Engineer: The target is a polymerase nucleotidyl transferase domain-containing protein from Archaeoglobaceae.

Target sequence: MRVEAERVVEELSRKLKEEFESRIDLVILFGSYARDEMNEESDMDVLVVGDVTLSEVIDVTYPLSLKYGIYISPIVMSREHFEMLRAEETGFIKNVLSEGVTVYARV

Starting minibinder: SEELIDRLIEELEEKLREAGVEDEEKIERILRAMRRELEDIFANIEDVDLEEIARDAMKSLAKQGDEDDAEDAKYFARVIYKQAQVYKEMKEAQ

In silico complex, binder last:
Amino acid sequence: MRVEAERVVEELSRKLKEEFESRIDLVILFGSYARDEMNEESDMDVLVVGDVTLSEVIDVTYPLSLKYGIYISPIVMSREHFEMLRAEETGFIKNVLSEGVTVYARV
Amino acid sequence: SEELIDRLIEELEEKLREAGVEDEEKIERILRAMRRELEDIFANIEDVDLEEIARDAMKSLAKQGDEDDAEDAKYFARVIYKQAQVYKEMKEAQ
């Protein structure tokens, strides 16, 4: 992962924790940025697991996207849905857990 | 469907005006771009409640109202599309 991407990920993690605190269980960077295969048009894909809505998370990711010139594309789900997909070993979650970089995990 | 898309676009227009966007040409560009993107999404994903996902994402788009336009619409469309694909997997896992 590039230095610029690491800076974005660090600030995103901090902002999510500041805004939502314990409502966020897990944040995982995945996709092309996690594989170090990004190009100029790539979104930074992040999975956000917690008691939050897509709108609430976009309100954090979009301003950061403007600040750094890198679109941060969130996928948001509850802990219950995450555990269900993980237990079923579905394609999406299997890929995210295989290639992803954990940015934040609540103890 | 076309009726659902019409309703979502009408809601987006209302929210843009509430956020203070007064430029009719800009409003038209945003609405046209988002309609095109929603039509593509709805054509490719059928077994998911796209209305809630789209409405939620578009609420954030309208709140950021001083930004542009067709490129932002494409970004929000990508967010909607990816979220919808995951919802489809959730339905299939049940």
């Amino acid at each position: 992962m590039r230095v610029e991407a690491e800076r974005v990920v660090e600030e995103l993690s901090r902002k999510l924790k500041e805004e939502f605190e314990s409502r966020i269980d897990l944040v995982i960077l995945f996709g092309s940025y996690a594989r170090d295969e990004m190009n100029e048009e790539s979104d930074m894909d992040v999975l956000v697991v917690g008691d939050v809505t897509l709108s609430e998370v976009i309100d954090v990711t979009y301003p950061l996207s403007l600040k750094y010139g890198i679109y941060i594309s969130p996928i948001v789900m509850s802990r219950e849905h995450f555990e269900m997909l993980r237990a079923e070993e579905t394609g999406f979650i299997k890929n995210v857990l295989s290639e992803g970089v954990t940015v934040y995990a609540r103890v | 469907s076309e009726e659902l898309i019409d309703r979502l676009i009408e809601e987006l227009e209302e929210k843009l005006r509430e956020a203070g966007v007064e430029d009719e040409e800009k409003i038209e560009r945003i609405l046209r771009a988002m309609r095109r993107e929603l039509e593509d999404i709805f054509a490719n994903i059928e077994d998911v409640d796209l209305e809630e996902i789209a409405r939620d994402a578009m609420k954030s788009l309208a709140k950021q109202g001083d930004e542009d336009d067709a490129e932002d619409a494409k970004y929000f469309a990508r967010v909607i599309y990816k979220q919808a694909q995951v919802y489809k997997e959730m339905k299939e896992a049940q």

Analyst: Every structure and outcome here is predicted by a model, not measured in an experiment.

Engineer: The first trial swaps Asp56Glu in the binder's third helix, where the aspartate rests against target Ser55. What happens?

Analyst: It is expected to help, and becomes the parent, the design that further swaps build on. Glutamate touches target Leu54 and hydrogen-bonds to Ser55's backbone, probably thanks to its extra reach.

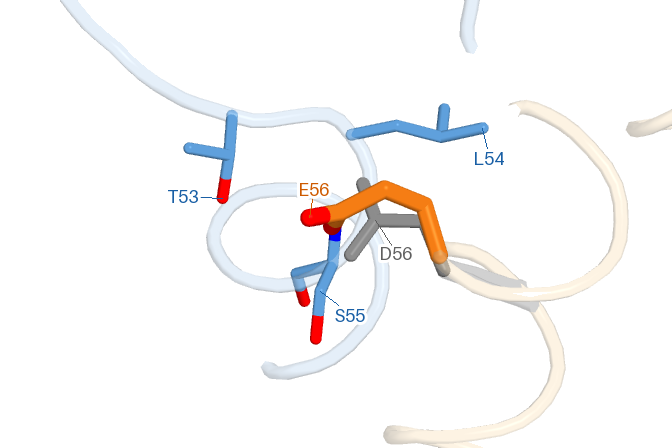
Asp56Glu, with the old side chain gray, the new one orange, and target Thr53, Leu54 and Ser55 blue. Each close-up shows one of several predicted models, with close polar atoms joined by dashes; some don't hold up in repeat predictions, and the text doesn't count them.

Engineer: What about Lys82Pro/Gln83Met in the fourth helix? The lysine forms salt bridges with target Asp43 and Asp45, and the glutamine hydrogen-bonds to target Val76's backbone.

Analyst: The pair is expected to hurt badly. No reliable binding arrangement emerges. Proline cannot form salt bridges and may distort the helix, though either swap could contribute.

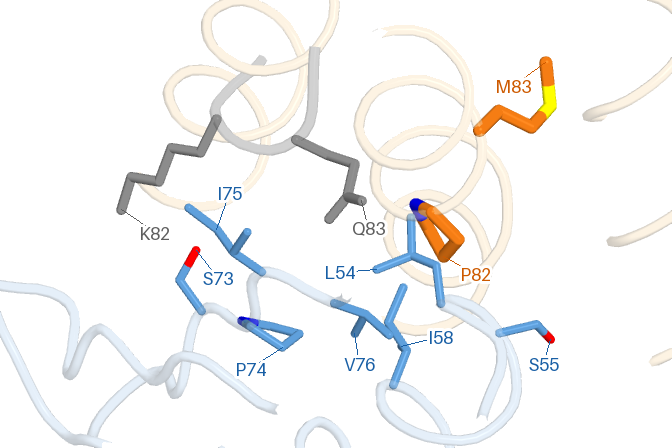
Lys82Pro/Gln83Met laid onto the parent's pose, near target Ser73, Ile75 and Val76.

Engineer: And Asp66Ser/Val86Ile/Glu89Met? On the target, the aspartate grazes Tyr62, the valine touches Ile75 and Phe92, and the glutamate hydrogen-bonds to Thr90 and Phe92's backbone.

Analyst: Little change is expected, so the parent stays. Serine meets target Leu66, isoleucine keeps valine's partners, and methionine touches target Phe92 without the hydrogen bonds, which may be dispensable.

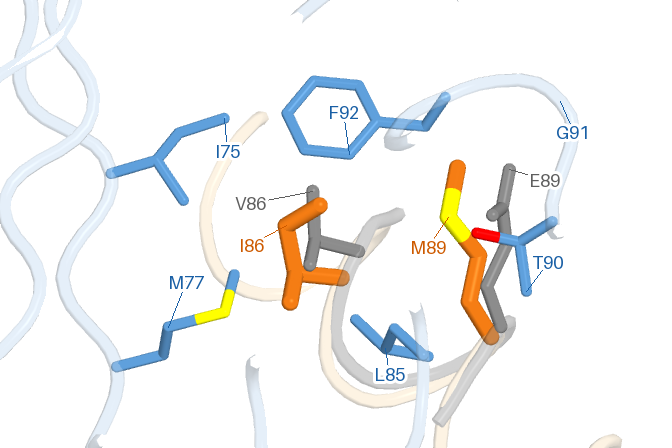
Val86Ile/Glu89Met beside target Ile75, Thr90 and Phe92.

Engineer: How does Ser60Asp/Asp66Val/Lys82Phe fare? The serine hydrogen-bonds to target Ser55 and Asp59, the aspartate skims target Tyr62, and the lysine makes those salt bridges.

Analyst: This is expected to hurt severely, and the binder's placement becomes uncertain. Plausibly the new aspartate repels target Asp59, while phenylalanine cannot pair with the target's acids.

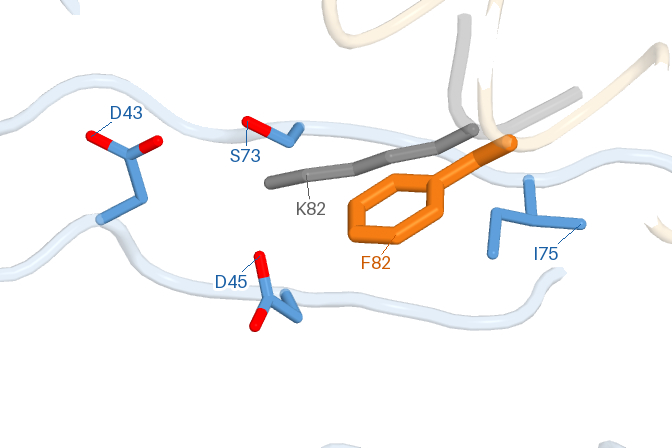
Lys82Phe with target Asp43, Asp45, Ser73 and Ile75.

Engineer: What of Ser60Tyr/Ala93Pro? That serine also touches target Ile58, and the alanine meets target Glu88.

Analyst: Together they are expected to hurt greatly. There is no dependable pose to inspect, but tyrosine may crowd the interface and proline may disturb the helix end.

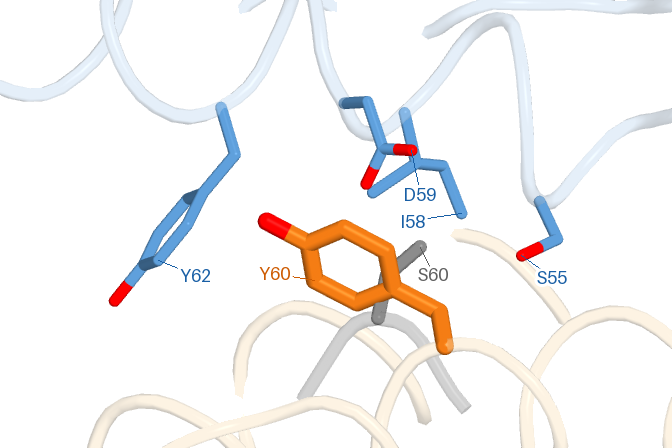
Ser60Tyr among target Ser55, Ile58, Asp59 and Tyr62.

Engineer: And Val79Phe alone? The valine sits against target Leu54, Ile58 and Pro74.

Analyst: That swap is expected to hurt a lot. The residue trades target Leu54 for Tyr71, and binder Asp72 loses target Tyr62. The ring is probably too bulky for this hydrophobic patch.

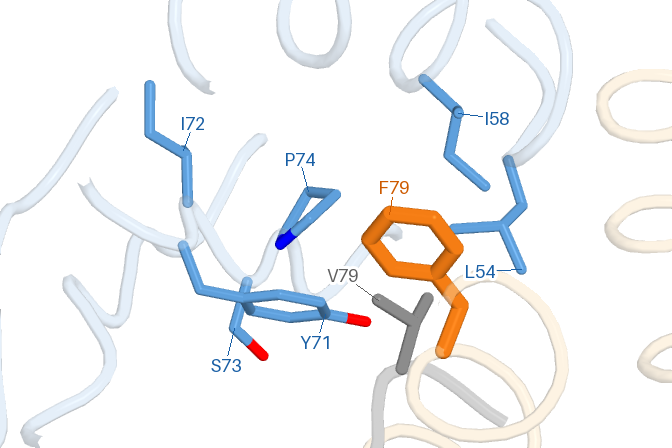
Val79Phe near target Leu54, Ile58, Tyr71 and Pro74.

Engineer: Next is Ala54Val/Gln64Phe/Tyr87Asp. The alanine has no steady target contact, the glutamine hydrogen-bonds to target Asp59 and touches Tyr62 and Pro63, and the tyrosine brushes target Val76.

Analyst: These are expected to help, and all three enter the parent. Phenylalanine lies against the glutamine's three partners, while the other new residues make no stable contact. Aromatic packing is a plausible cause, but no trial isolates it.

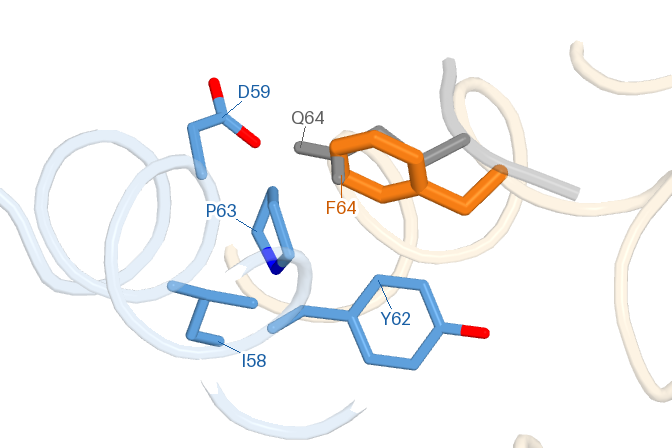
Gln64Phe beside target Asp59, Tyr62 and Pro63.

Engineer: What about Ala57Phe/Glu67Gln? The alanine just reaches target Ile58, and the glutamate leans on target Leu66.

Analyst: The combination is expected to hurt. Neither new residue holds a target contact, and binder Glu56 and Ser60 lose their bonds to target Ser55's backbone. Perhaps the added ring nudges the third helix.

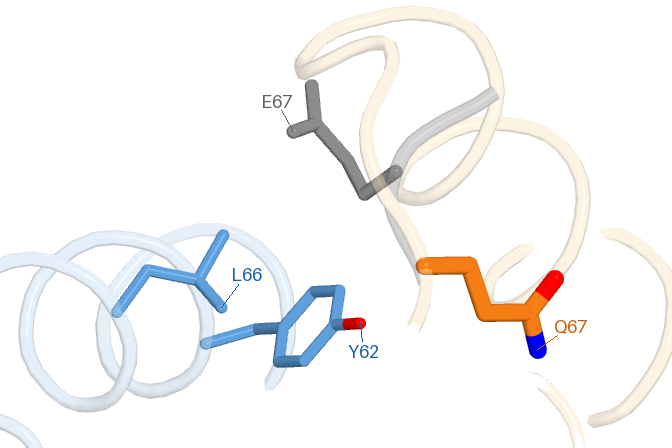
Glu67Gln with target Tyr62 and Leu66.

Engineer: And Gln83Glu? The glutamine touches target Leu54 besides bonding to Val76's backbone.

Analyst: It is expected to hurt. Glutamate keeps both contacts and adds target Ile75, so these contacts don't explain it. Partly burying a charge may be costly.

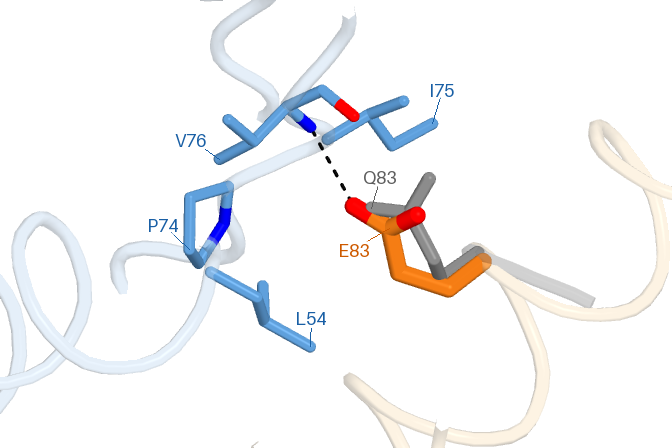
Gln83Glu near target Leu54, Ile75 and Val76.

Engineer: What if the same glutamine is swapped as Gln83Tyr?

Analyst: Tyrosine is expected to hurt heavily. It has the partners glutamate had, but binder Asp72, Tyr75 and Arg78 each lose some packing, suggesting that its bulk unsettles the fourth helix.

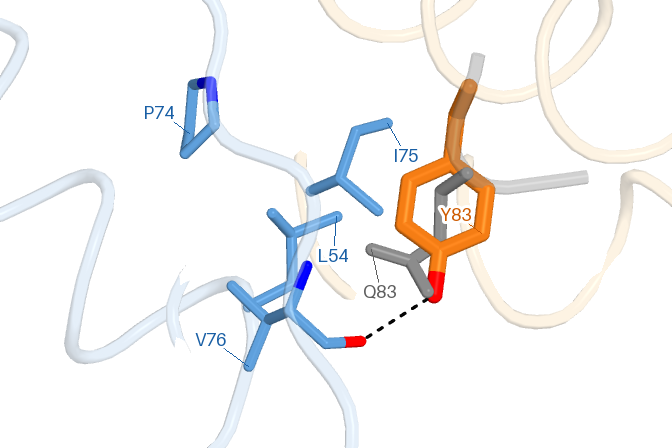
Gln83Tyr near target Leu54, Ile75 and Val76.

Engineer: How about Lys59Arg/Phe76Tyr? The lysine touches target Ser55, and the phenylalanine target Ile58.

Analyst: They are expected to hurt sharply. Arginine hydrogen-bonds to target Ser55 and tyrosine adds target Tyr62, but binder Glu56 and Ser60 lose their bonds to that serine's backbone. The added hydroxyl may suit this greasy spot poorly, though arginine could be responsible.

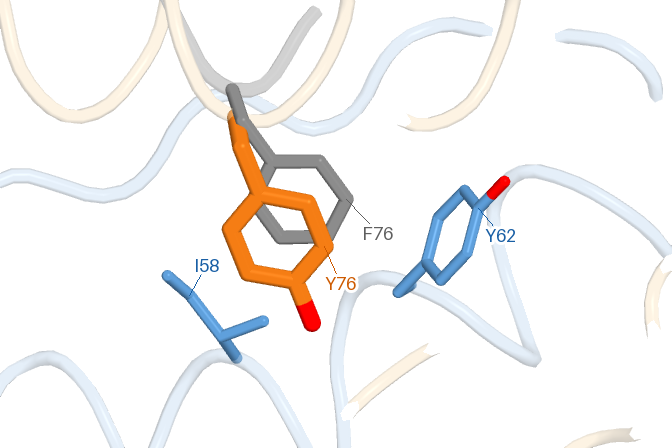
Phe76Tyr with target Ile58 and Tyr62.

Engineer: And Ser60His/Val86His? The serine contacts target Ser55, Ile58 and Asp59, and the valine target Ile75 and Phe92.

Analyst: This trial is expected to hurt greatly. The histidines keep those partners and add target Met77, yet binder Glu56, Lys63 and Tyr75 lose contacts. Crowding or burial of a polar ring could explain it.

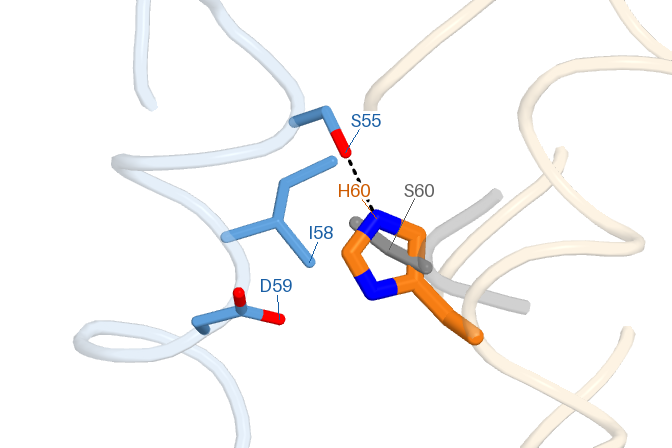
Ser60His beside target Ser55, Ile58 and Asp59.

Engineer: What about Arg32Glu/Asp40Gly? Both lie in the binder's second helix, without steady target contacts.

Analyst: The swaps are expected to help, and both carry forward. Neither engages the target, although binder Asp68 gains a hydrogen bond to target Tyr62. The contacts offer no clear explanation.

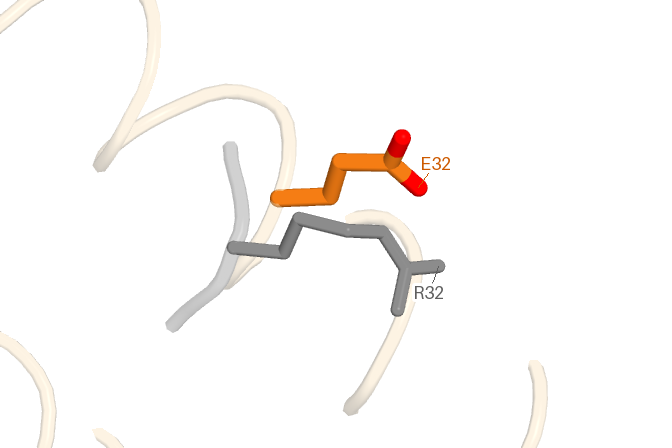
Arg32Glu, with no target residue close enough to draw.

Engineer: And Glu67Leu/Gln83Met? The glutamate touches target Leu66, while the glutamine meets target Leu54, Ile75 and Val76's backbone.

Analyst: That pairing is expected to hurt badly. Leucine meets target Tyr62 instead, and methionine keeps the packing but loses the backbone hydrogen bond. Binder Asp68 and Asp72 each lose a bond too, so lost polar pairing may be the cause.

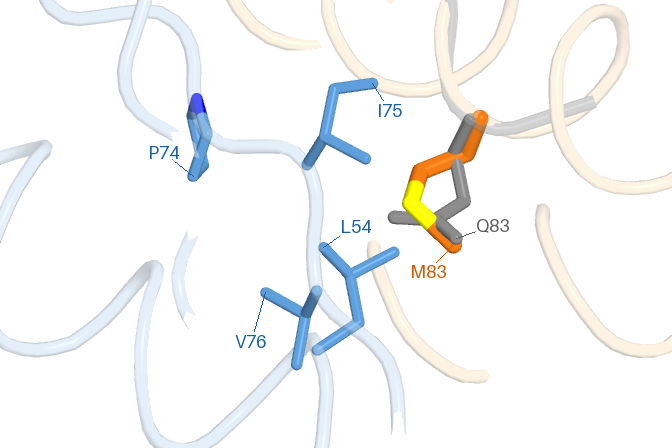
Gln83Met among target Leu54, Ile75 and Val76.

Engineer: How does Met58Phe/Val79Ile do? The methionine has no lasting target contact, and the valine touches target Leu54, Ile58, Ser73 and Pro74.

Analyst: It is expected to help, giving a new parent. Isoleucine keeps the same partners and may fill the patch more snugly. Phenylalanine makes no steady target contact but could improve the binder's own packing, so credit is unresolved.

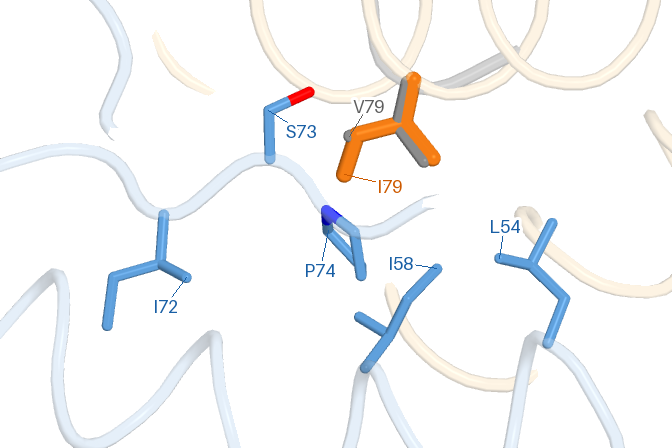
Val79Ile against target Leu54, Ile58, Ser73 and Pro74.

Engineer: Then Asp72Glu/Ile79Leu? The aspartate hydrogen-bonds to target Tyr62 and Tyr71, and the isoleucine occupies that patch.

Analyst: The expected effect is about neutral, and the parent stands. Glutamate keeps only the bond to target Tyr71, and leucine gives up target Leu54. Both positions seem to tolerate close relatives.

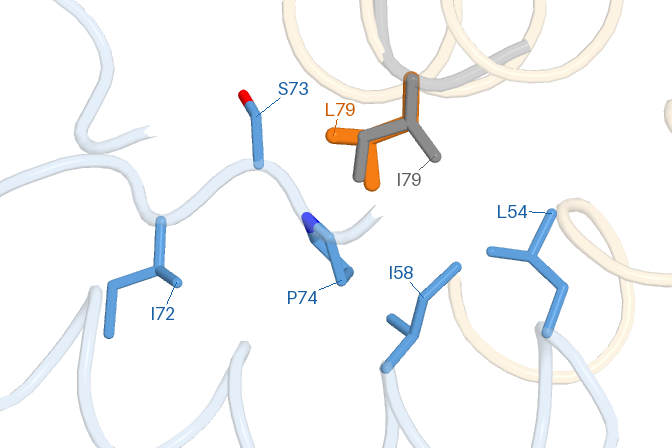
Ile79Leu with target Leu54, Ile58, Ser73 and Pro74.

Engineer: What about Ser60Tyr alone, replacing the serine that bonds to target Asp59 and Ser55's backbone?

Analyst: By itself it is expected to hurt severely. Tyrosine touches target Ser55 and Ile58 but makes neither bond, and binder Glu56 loses target Leu54 and Ser55. The site appears too tight for a ring.

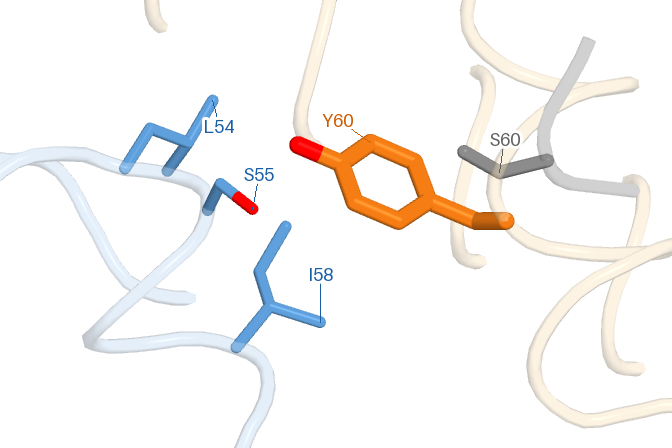
Ser60Tyr, with the parent laid onto the new pose, near target Leu54, Ser55 and Ile58.

Engineer: Which design comes out best overall?

Analyst: The one carrying Arg32Glu/Asp40Gly/Ala54Val/Asp56Glu/Met58Phe/Gln64Phe/Val79Ile/Tyr87Asp. Together these swaps are expected to help greatly over the start, and the interface is confidently predicted.

Its sequence: SEELIDRLIEELEEKLREAGVEDEEKIERILEAMRRELEGIFANIEDVDLEEIVREAFKSLAKFGDEDDAEDAKYFARIIYKQAQVDKEMKEAQ

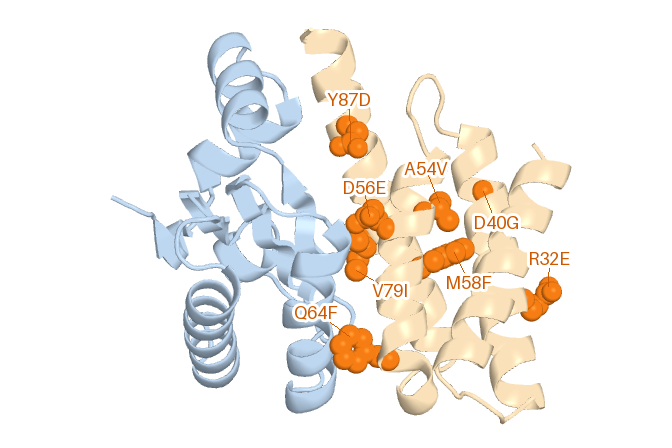
The final complex, with the target pale blue, the binder pale orange and the changed side chains as orange spheres.

Engineer: So what does this target want from a binder?

Analyst: The predictions favor a hydrophobic center with polar anchors, carried by the binder's third and fourth helices. Binder Phe76 and a medium aliphatic residue at 79 cover the patch around target Ile58. Binder Phe64 and Tyr75 put rings against target Tyr62, and binder Val86 meets target Ile75 and Phe92.

For anchors, they favor binder Glu56 and a small Ser60 at target Ser55, and a neutral Gln83 at target Val76's backbone. An acid at binder 72 bonds to target Tyr71. Binder Lys82 supplies a positive charge for target Asp43 and Asp45, though it is never swapped alone.

They disfavor rings at binder 60, 79 and 83, a negative charge at 83, and probably proline in the fourth helix. A new contact often fails to help when neighboring residues lose theirs.